The target is a helix-turn-helix family protein from Mycolicibacterium: MGDNTNGTIAEPLRYSSTVTDVAIGAAIRRRRTGARMQLDKLADKAGVNLKVMSRIELGQRPCRVPEMVSIARALRLSPQTLIKEATEIQAAGAAASQAS

The starting design is a 72-residue minibinder: SEKEELLSVIKQNIEILKELAKEAKGELKKRIKKLIKKYEKVVKNKKLTAKDLEKAEKQQQAEIIQELALMQ

Co-folded model of the target and the binder:
């Protein structure tokens, strides 16, 4: 997972140059469970295969942008809000890694 | 085919960028418009291989995610 760090992070705008697949998946899962929605229902609403949806939530498969837009819509979120939450989750994970 | 699938995704992402441009202002809007033009050229370049398109799609995705993060 951390093998995507480029070693030299200039800290240009945010915490990293991109949001990780794990962080995006965690944001999706958090919003889905907060809405008390089953995984198969989210997959159906978003038009994403159930097995693929499971892998996306676990960060085991990248969520492509068109899929992300459809998933956000199914969760009644803007893509911007979903990414904001993913960024927050990623930042919290980076802070925890620094403390350990 | 793999090329056709990658082109379809890149084209969908261009449409997403166009919608983001409508909401964006200032420098953010200018950056998004530059991304649109960049990938419109990628779509028009018939000499690109599937490997070239895969790299382009990955870069495009990272750029879109970054711009979404900046809109908030």

The binder meets the target with helices 1 and 3. Helix 1 lies against target V65, P66 and V69. Helix 3 runs from target C63 and R64 across a mostly hydrophobic surface that includes V19, P79 and I83, ending near Q80 and K84. All structures and outcomes here are computed rather than measured, and real binding may differ.

## Step 1: I65->A

I65->A probably impairs binding severely. In the starting design, this helix 3 isoleucine rests against target V19 and I83, whereas the alanine variant cannot be placed reliably on the target. Shrinking the side chain to a methyl group likely leaves an important hydrophobic space unfilled.

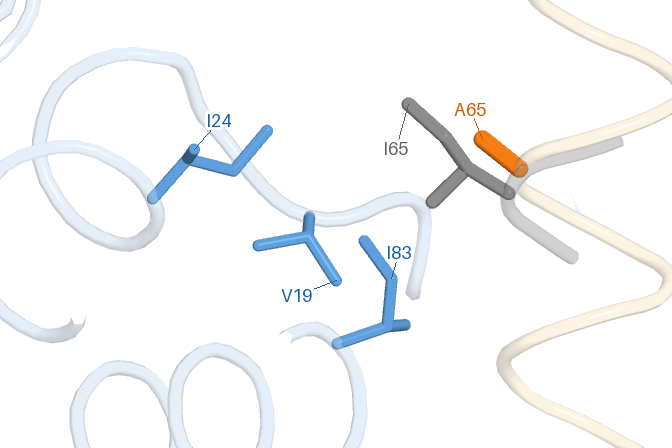
Binder I65->A beside target V19, I24 and I83, with the old side chain gray, the new one orange and target residues blue. Each close-up shows one of several predicted models, with close polar atoms joined by dashes; the text counts only contacts that most of the models share.

## Step 2: Q61->N

Q61->N, compared with the starting design, is predicted to enhance affinity. The helix 3 glutamine hydrogen-bonds to the backbone of target C63. Asparagine, one methylene shorter, bonds to the backbone of target V65 instead, while still touching R64 and V65.

Elsewhere, binder E57 gains a salt bridge with target R64, binder I65 reaches target I24, and binder L68 meets target M68. The shorter amide may let the whole helix settle more closely. This variant becomes the current lead.

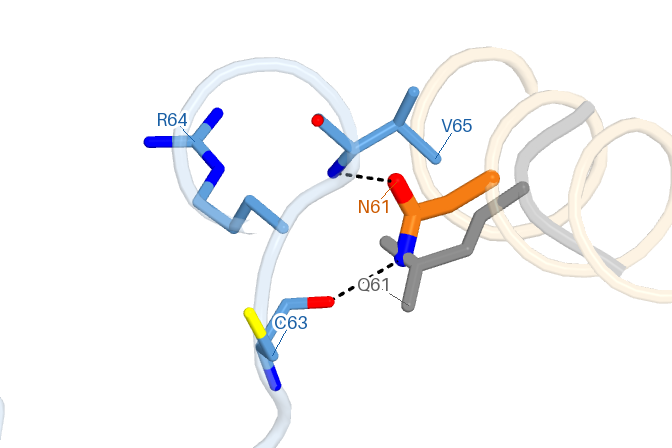
Binder Q61->N with target C63, R64 and V65.

## Step 3: N13->D

The N13->D variant, set against the current lead, is modelled as a much weaker binder. Both side chains lie against target V65 and P66 from helix 1, so the contacts alone do not explain the drop. One possibility is the cost of stripping water from a charged carboxylate beside nonpolar residues.

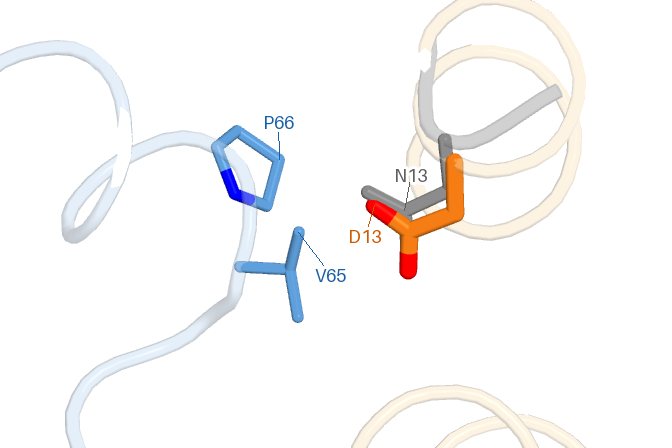
Binder N13->D with target V65 and P66.

## Step 4: I64->L

I64->L probably weakens binding. Leucine keeps this helix 3 position in contact with target V65, but its surroundings change. Binder A62 and I65 pick up target S17 and M68, respectively, while binder N61 stops packing against target V65 and binder I65 leaves target I24. The hydrogen bond from binder E23 to target Q80 also disappears. Moving the side-chain branch may alter how the helix sits.

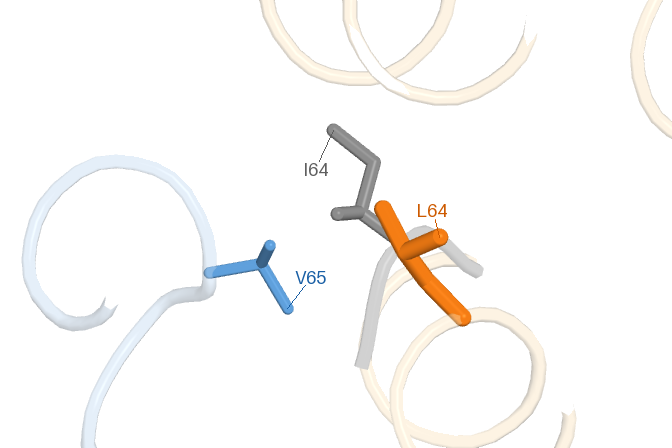
Binder I64->L with target V65.

## Step 5: I64->M

Relative to the current lead, I64->M is predicted to reduce affinity. Methionine also touches target V65, and binder I65 adds a contact with target M68, so no lost interaction accounts for the result. The more rigid, β-branched isoleucine may simply fit better than a flexible chain.

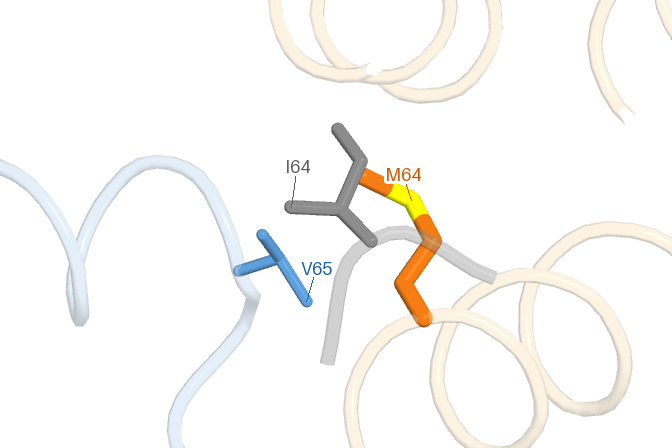
Binder I64->M with target V65.

## Step 6: E57->Q

The E57->Q variant is expected to bind far more weakly than the current lead. The helix 3 glutamate forms a salt bridge with target R64, while glutamine finds no lasting partner on the target. Binder E23 also loses its hydrogen bond to target Q80. Since glutamate and glutamine are similar in size, the negative charge appears to be what matters.

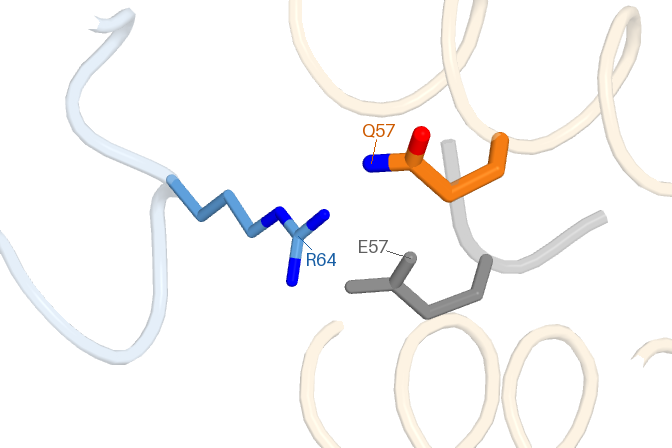
Binder E57->Q with target R64.

## Step 7: A69->L

A69->L probably impairs binding. The helix 3 alanine only grazes target V19, I83 and T87, and leucine makes fuller contact with the latter two. However, binder I65 trades target V19 and I24 for I83, and binder N61 loses target R64. The added bulk seems to displace I65, one helical turn away, from a better position.

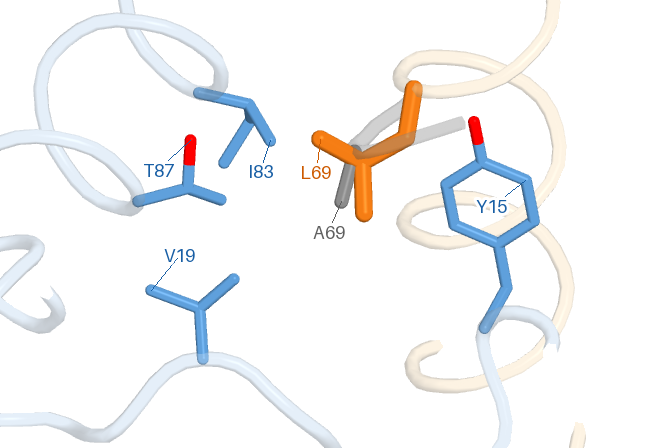
Binder A69->L with target Y15, V19, I83 and T87.

## Step 8: L68->E

L68->E, compared with the current lead, is predicted to reduce affinity sharply. The helix 3 leucine nestles among target M68, P79, Q80 and I83. With glutamate, no dependable bound arrangement emerges, plausibly because this largely nonpolar patch cannot compensate for a buried charge.

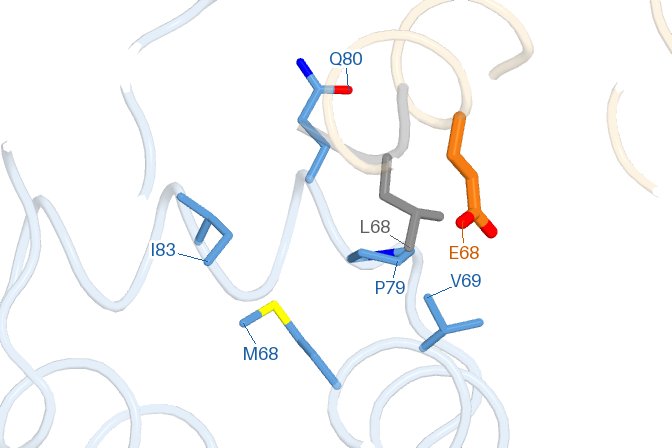
Binder L68->E with target M68, V69, P79, Q80 and I83.

## Step 9: Q66->E

The Q66->E variant is modelled as a stronger binder than the current lead. The helix 3 glutamine merely brushes S17 and T18 in a target loop. Glutamate rests against target T18 and hydrogen-bonds to both its backbone and its side chain.

A carboxylate can accept bonds from a backbone NH and a threonine hydroxyl together, which may outweigh the lost contact between binder N61 and target R64. The current lead now carries Q61->N + Q66->E.

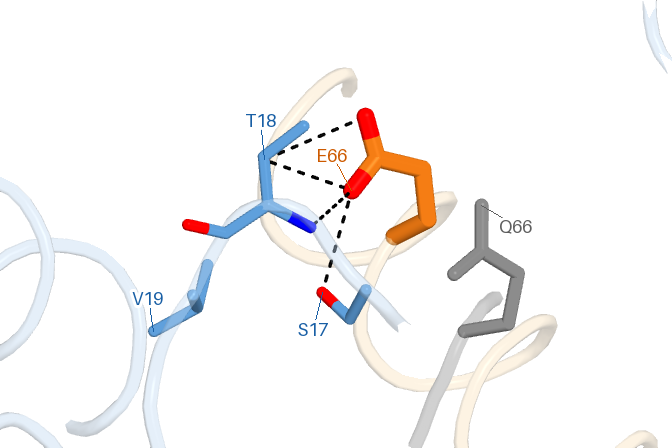
Binder Q66->E with target S17, T18 and V19.

## Step 10: N61->I

N61->I probably impairs binding greatly. Asparagine both touches target V65 and hydrogen-bonds to its backbone, while the isoleucine variant has no convincing placement on the target. A hydrocarbon side chain cannot supply the backbone bond that glutamine and asparagine each make, which suggests that this position needs a polar tip.

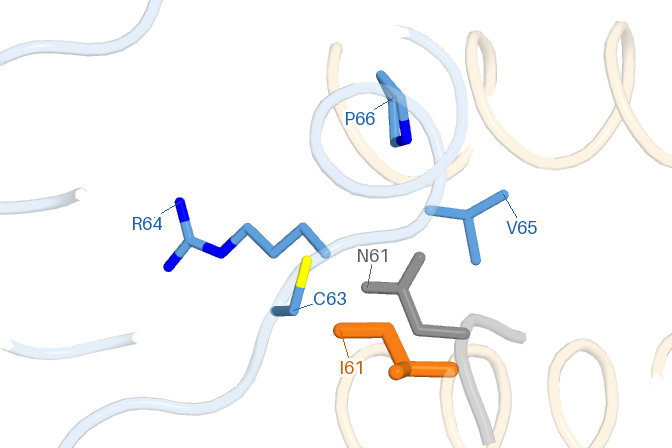
Binder N61->I with target C63, R64, V65 and P66.

## Step 11: I16->L

Against the current lead, I16->L is predicted to lower affinity. The helix 1 isoleucine sits against target V65 and V69, which leucine only skims. Binder N61 regains target R64, but binder I65 loses target V65. The two isomers have the same volume, so shape is the likely difference.

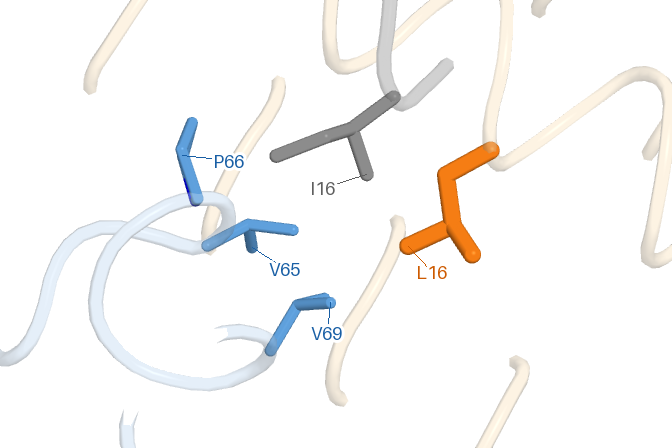
Binder I16->L with target V65, P66 and V69.

## Step 12: I64->L

The I64->L variant, now made with binder E66 present, is again expected to be a weaker binder than the current lead. Leucine still touches target V65, and binder I16, N61 and I65 gain contacts with target P66, the C63 backbone and M68, respectively. However, binder N13 and N61 no longer pack against target V65, and binder V9 leaves target P66. Leucine appears to disturb how both helices close around this spot.

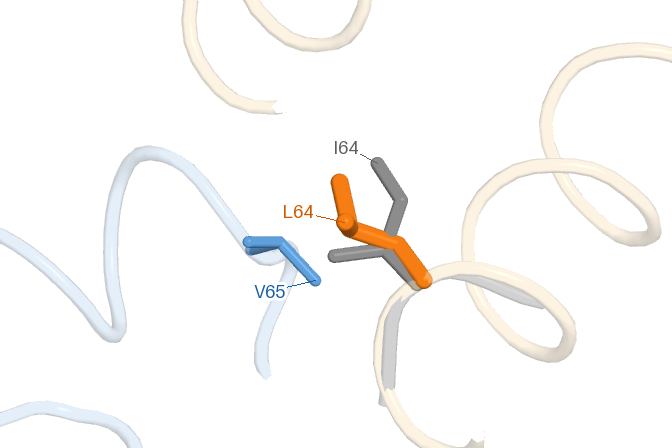
Binder I64->L with target V65.

## Step 13: N13->F

N13->F probably weakens binding a great deal. Phenylalanine contacts target V65 and P66 just as asparagine does, leaving the cause unclear. The aromatic ring may be too large for the space between helix 1 and the target.

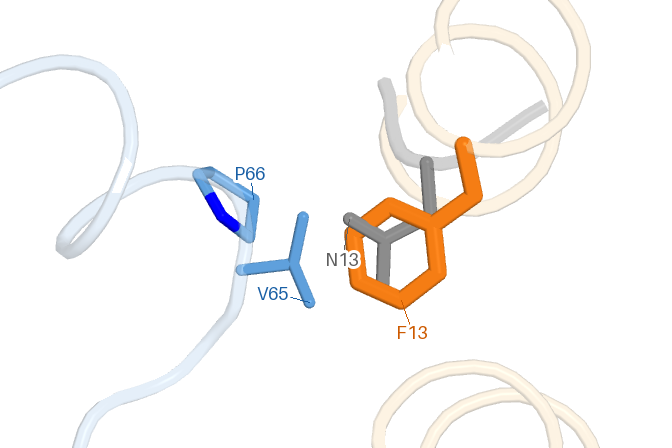
Binder N13->F with target V65 and P66.

## Step 14: E57->V

E57->V is predicted to leave affinity far below that of the current lead. Valine gives up the salt bridge to target R64 and makes no consistent contact in its place. Binder I16 gains target P66, while binder I65 loses target V65. With both a polar and a hydrophobic neutral replacement faring badly, the missing charge is the likeliest explanation.

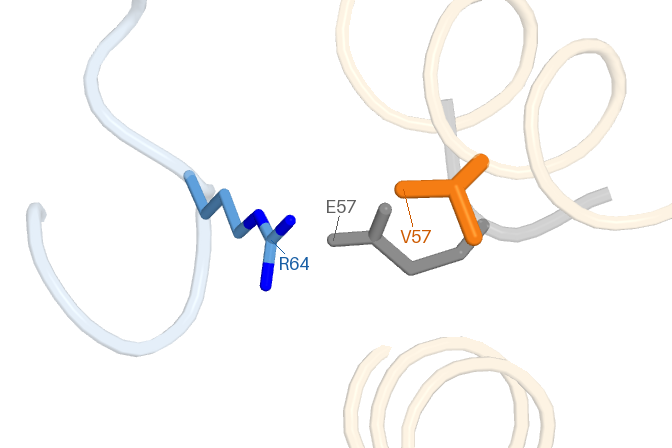
Binder E57->V with target R64.

## Step 15: N13->L

The N13->L variant is computed to bind much more weakly than the current lead. Leucine retains target V65 and P66, although binder V9 loses target P66. Charged, aromatic and aliphatic replacements all keep the same partners yet do poorly. This hints at a need for a small, neutral polar side chain, though the contacts do not show why.

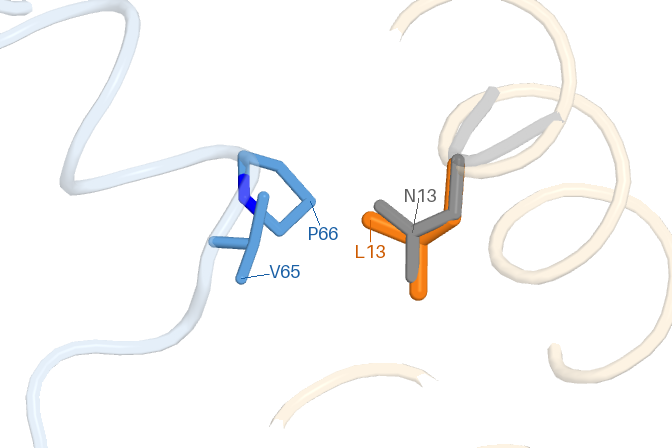
Binder N13->L with target V65 and P66, the old binder superimposed on the new pose.

## Step 16: A69->L

A69->L, repeated on the current lead, probably impairs binding severely. Leucine again turns glancing contacts with target I83 and T87 into firm ones, and binder I65 again moves from target V19 and I24 to I83. This time binder E66 also loses its hydrogen bond to the target T18 backbone, which may explain the larger penalty.

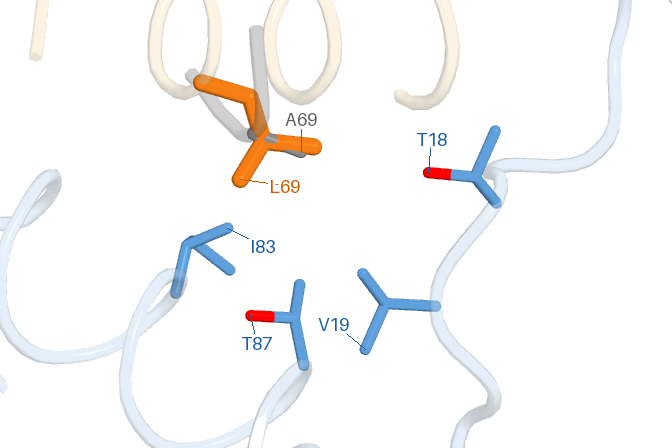
Binder A69->L with target T18, V19, I83 and T87.

## The final design

The best design carries Q61->N + Q66->E and is predicted to bind far better than the starting design: SEKEELLSVIKQNIEILKELAKEAKGELKKRIKKLIKKYEKVVKNKKLTAKDLEKAEKQQNAEIIEELALMQ

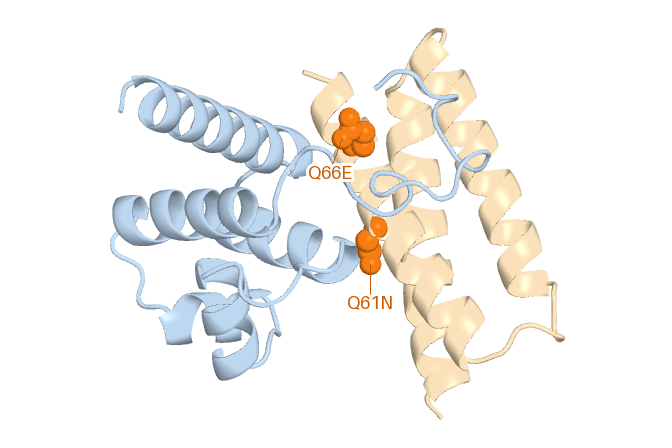
The final complex, with the target pale blue, the binder pale orange and the side chains from Q61->N + Q66->E as orange spheres.

## What this target wants

The predictions favor a hydrophobic center with well-placed polar contacts around it. Binder I65 covers target S17, V19, I24 and V65, and binder L68 covers target M68, P79, Q80 and I83. Both positions appear to need a sizeable nonpolar side chain. Beside target V65, isoleucine is preferred at binder positions 16 and 64, and asparagine at 13.

The favored polar groups on the binder are a negative charge at 57 for target R64, a short amide at 61 for the target V65 backbone, and a carboxylate at 66 for target T18.

The predictions argue against neutralizing binder E57, shrinking I65, putting an acid at 13 or 68, or making 13 or 61 hydrophobic. They also favor keeping binder position 69 small, since leucine there gains contacts at its neighbors' expense.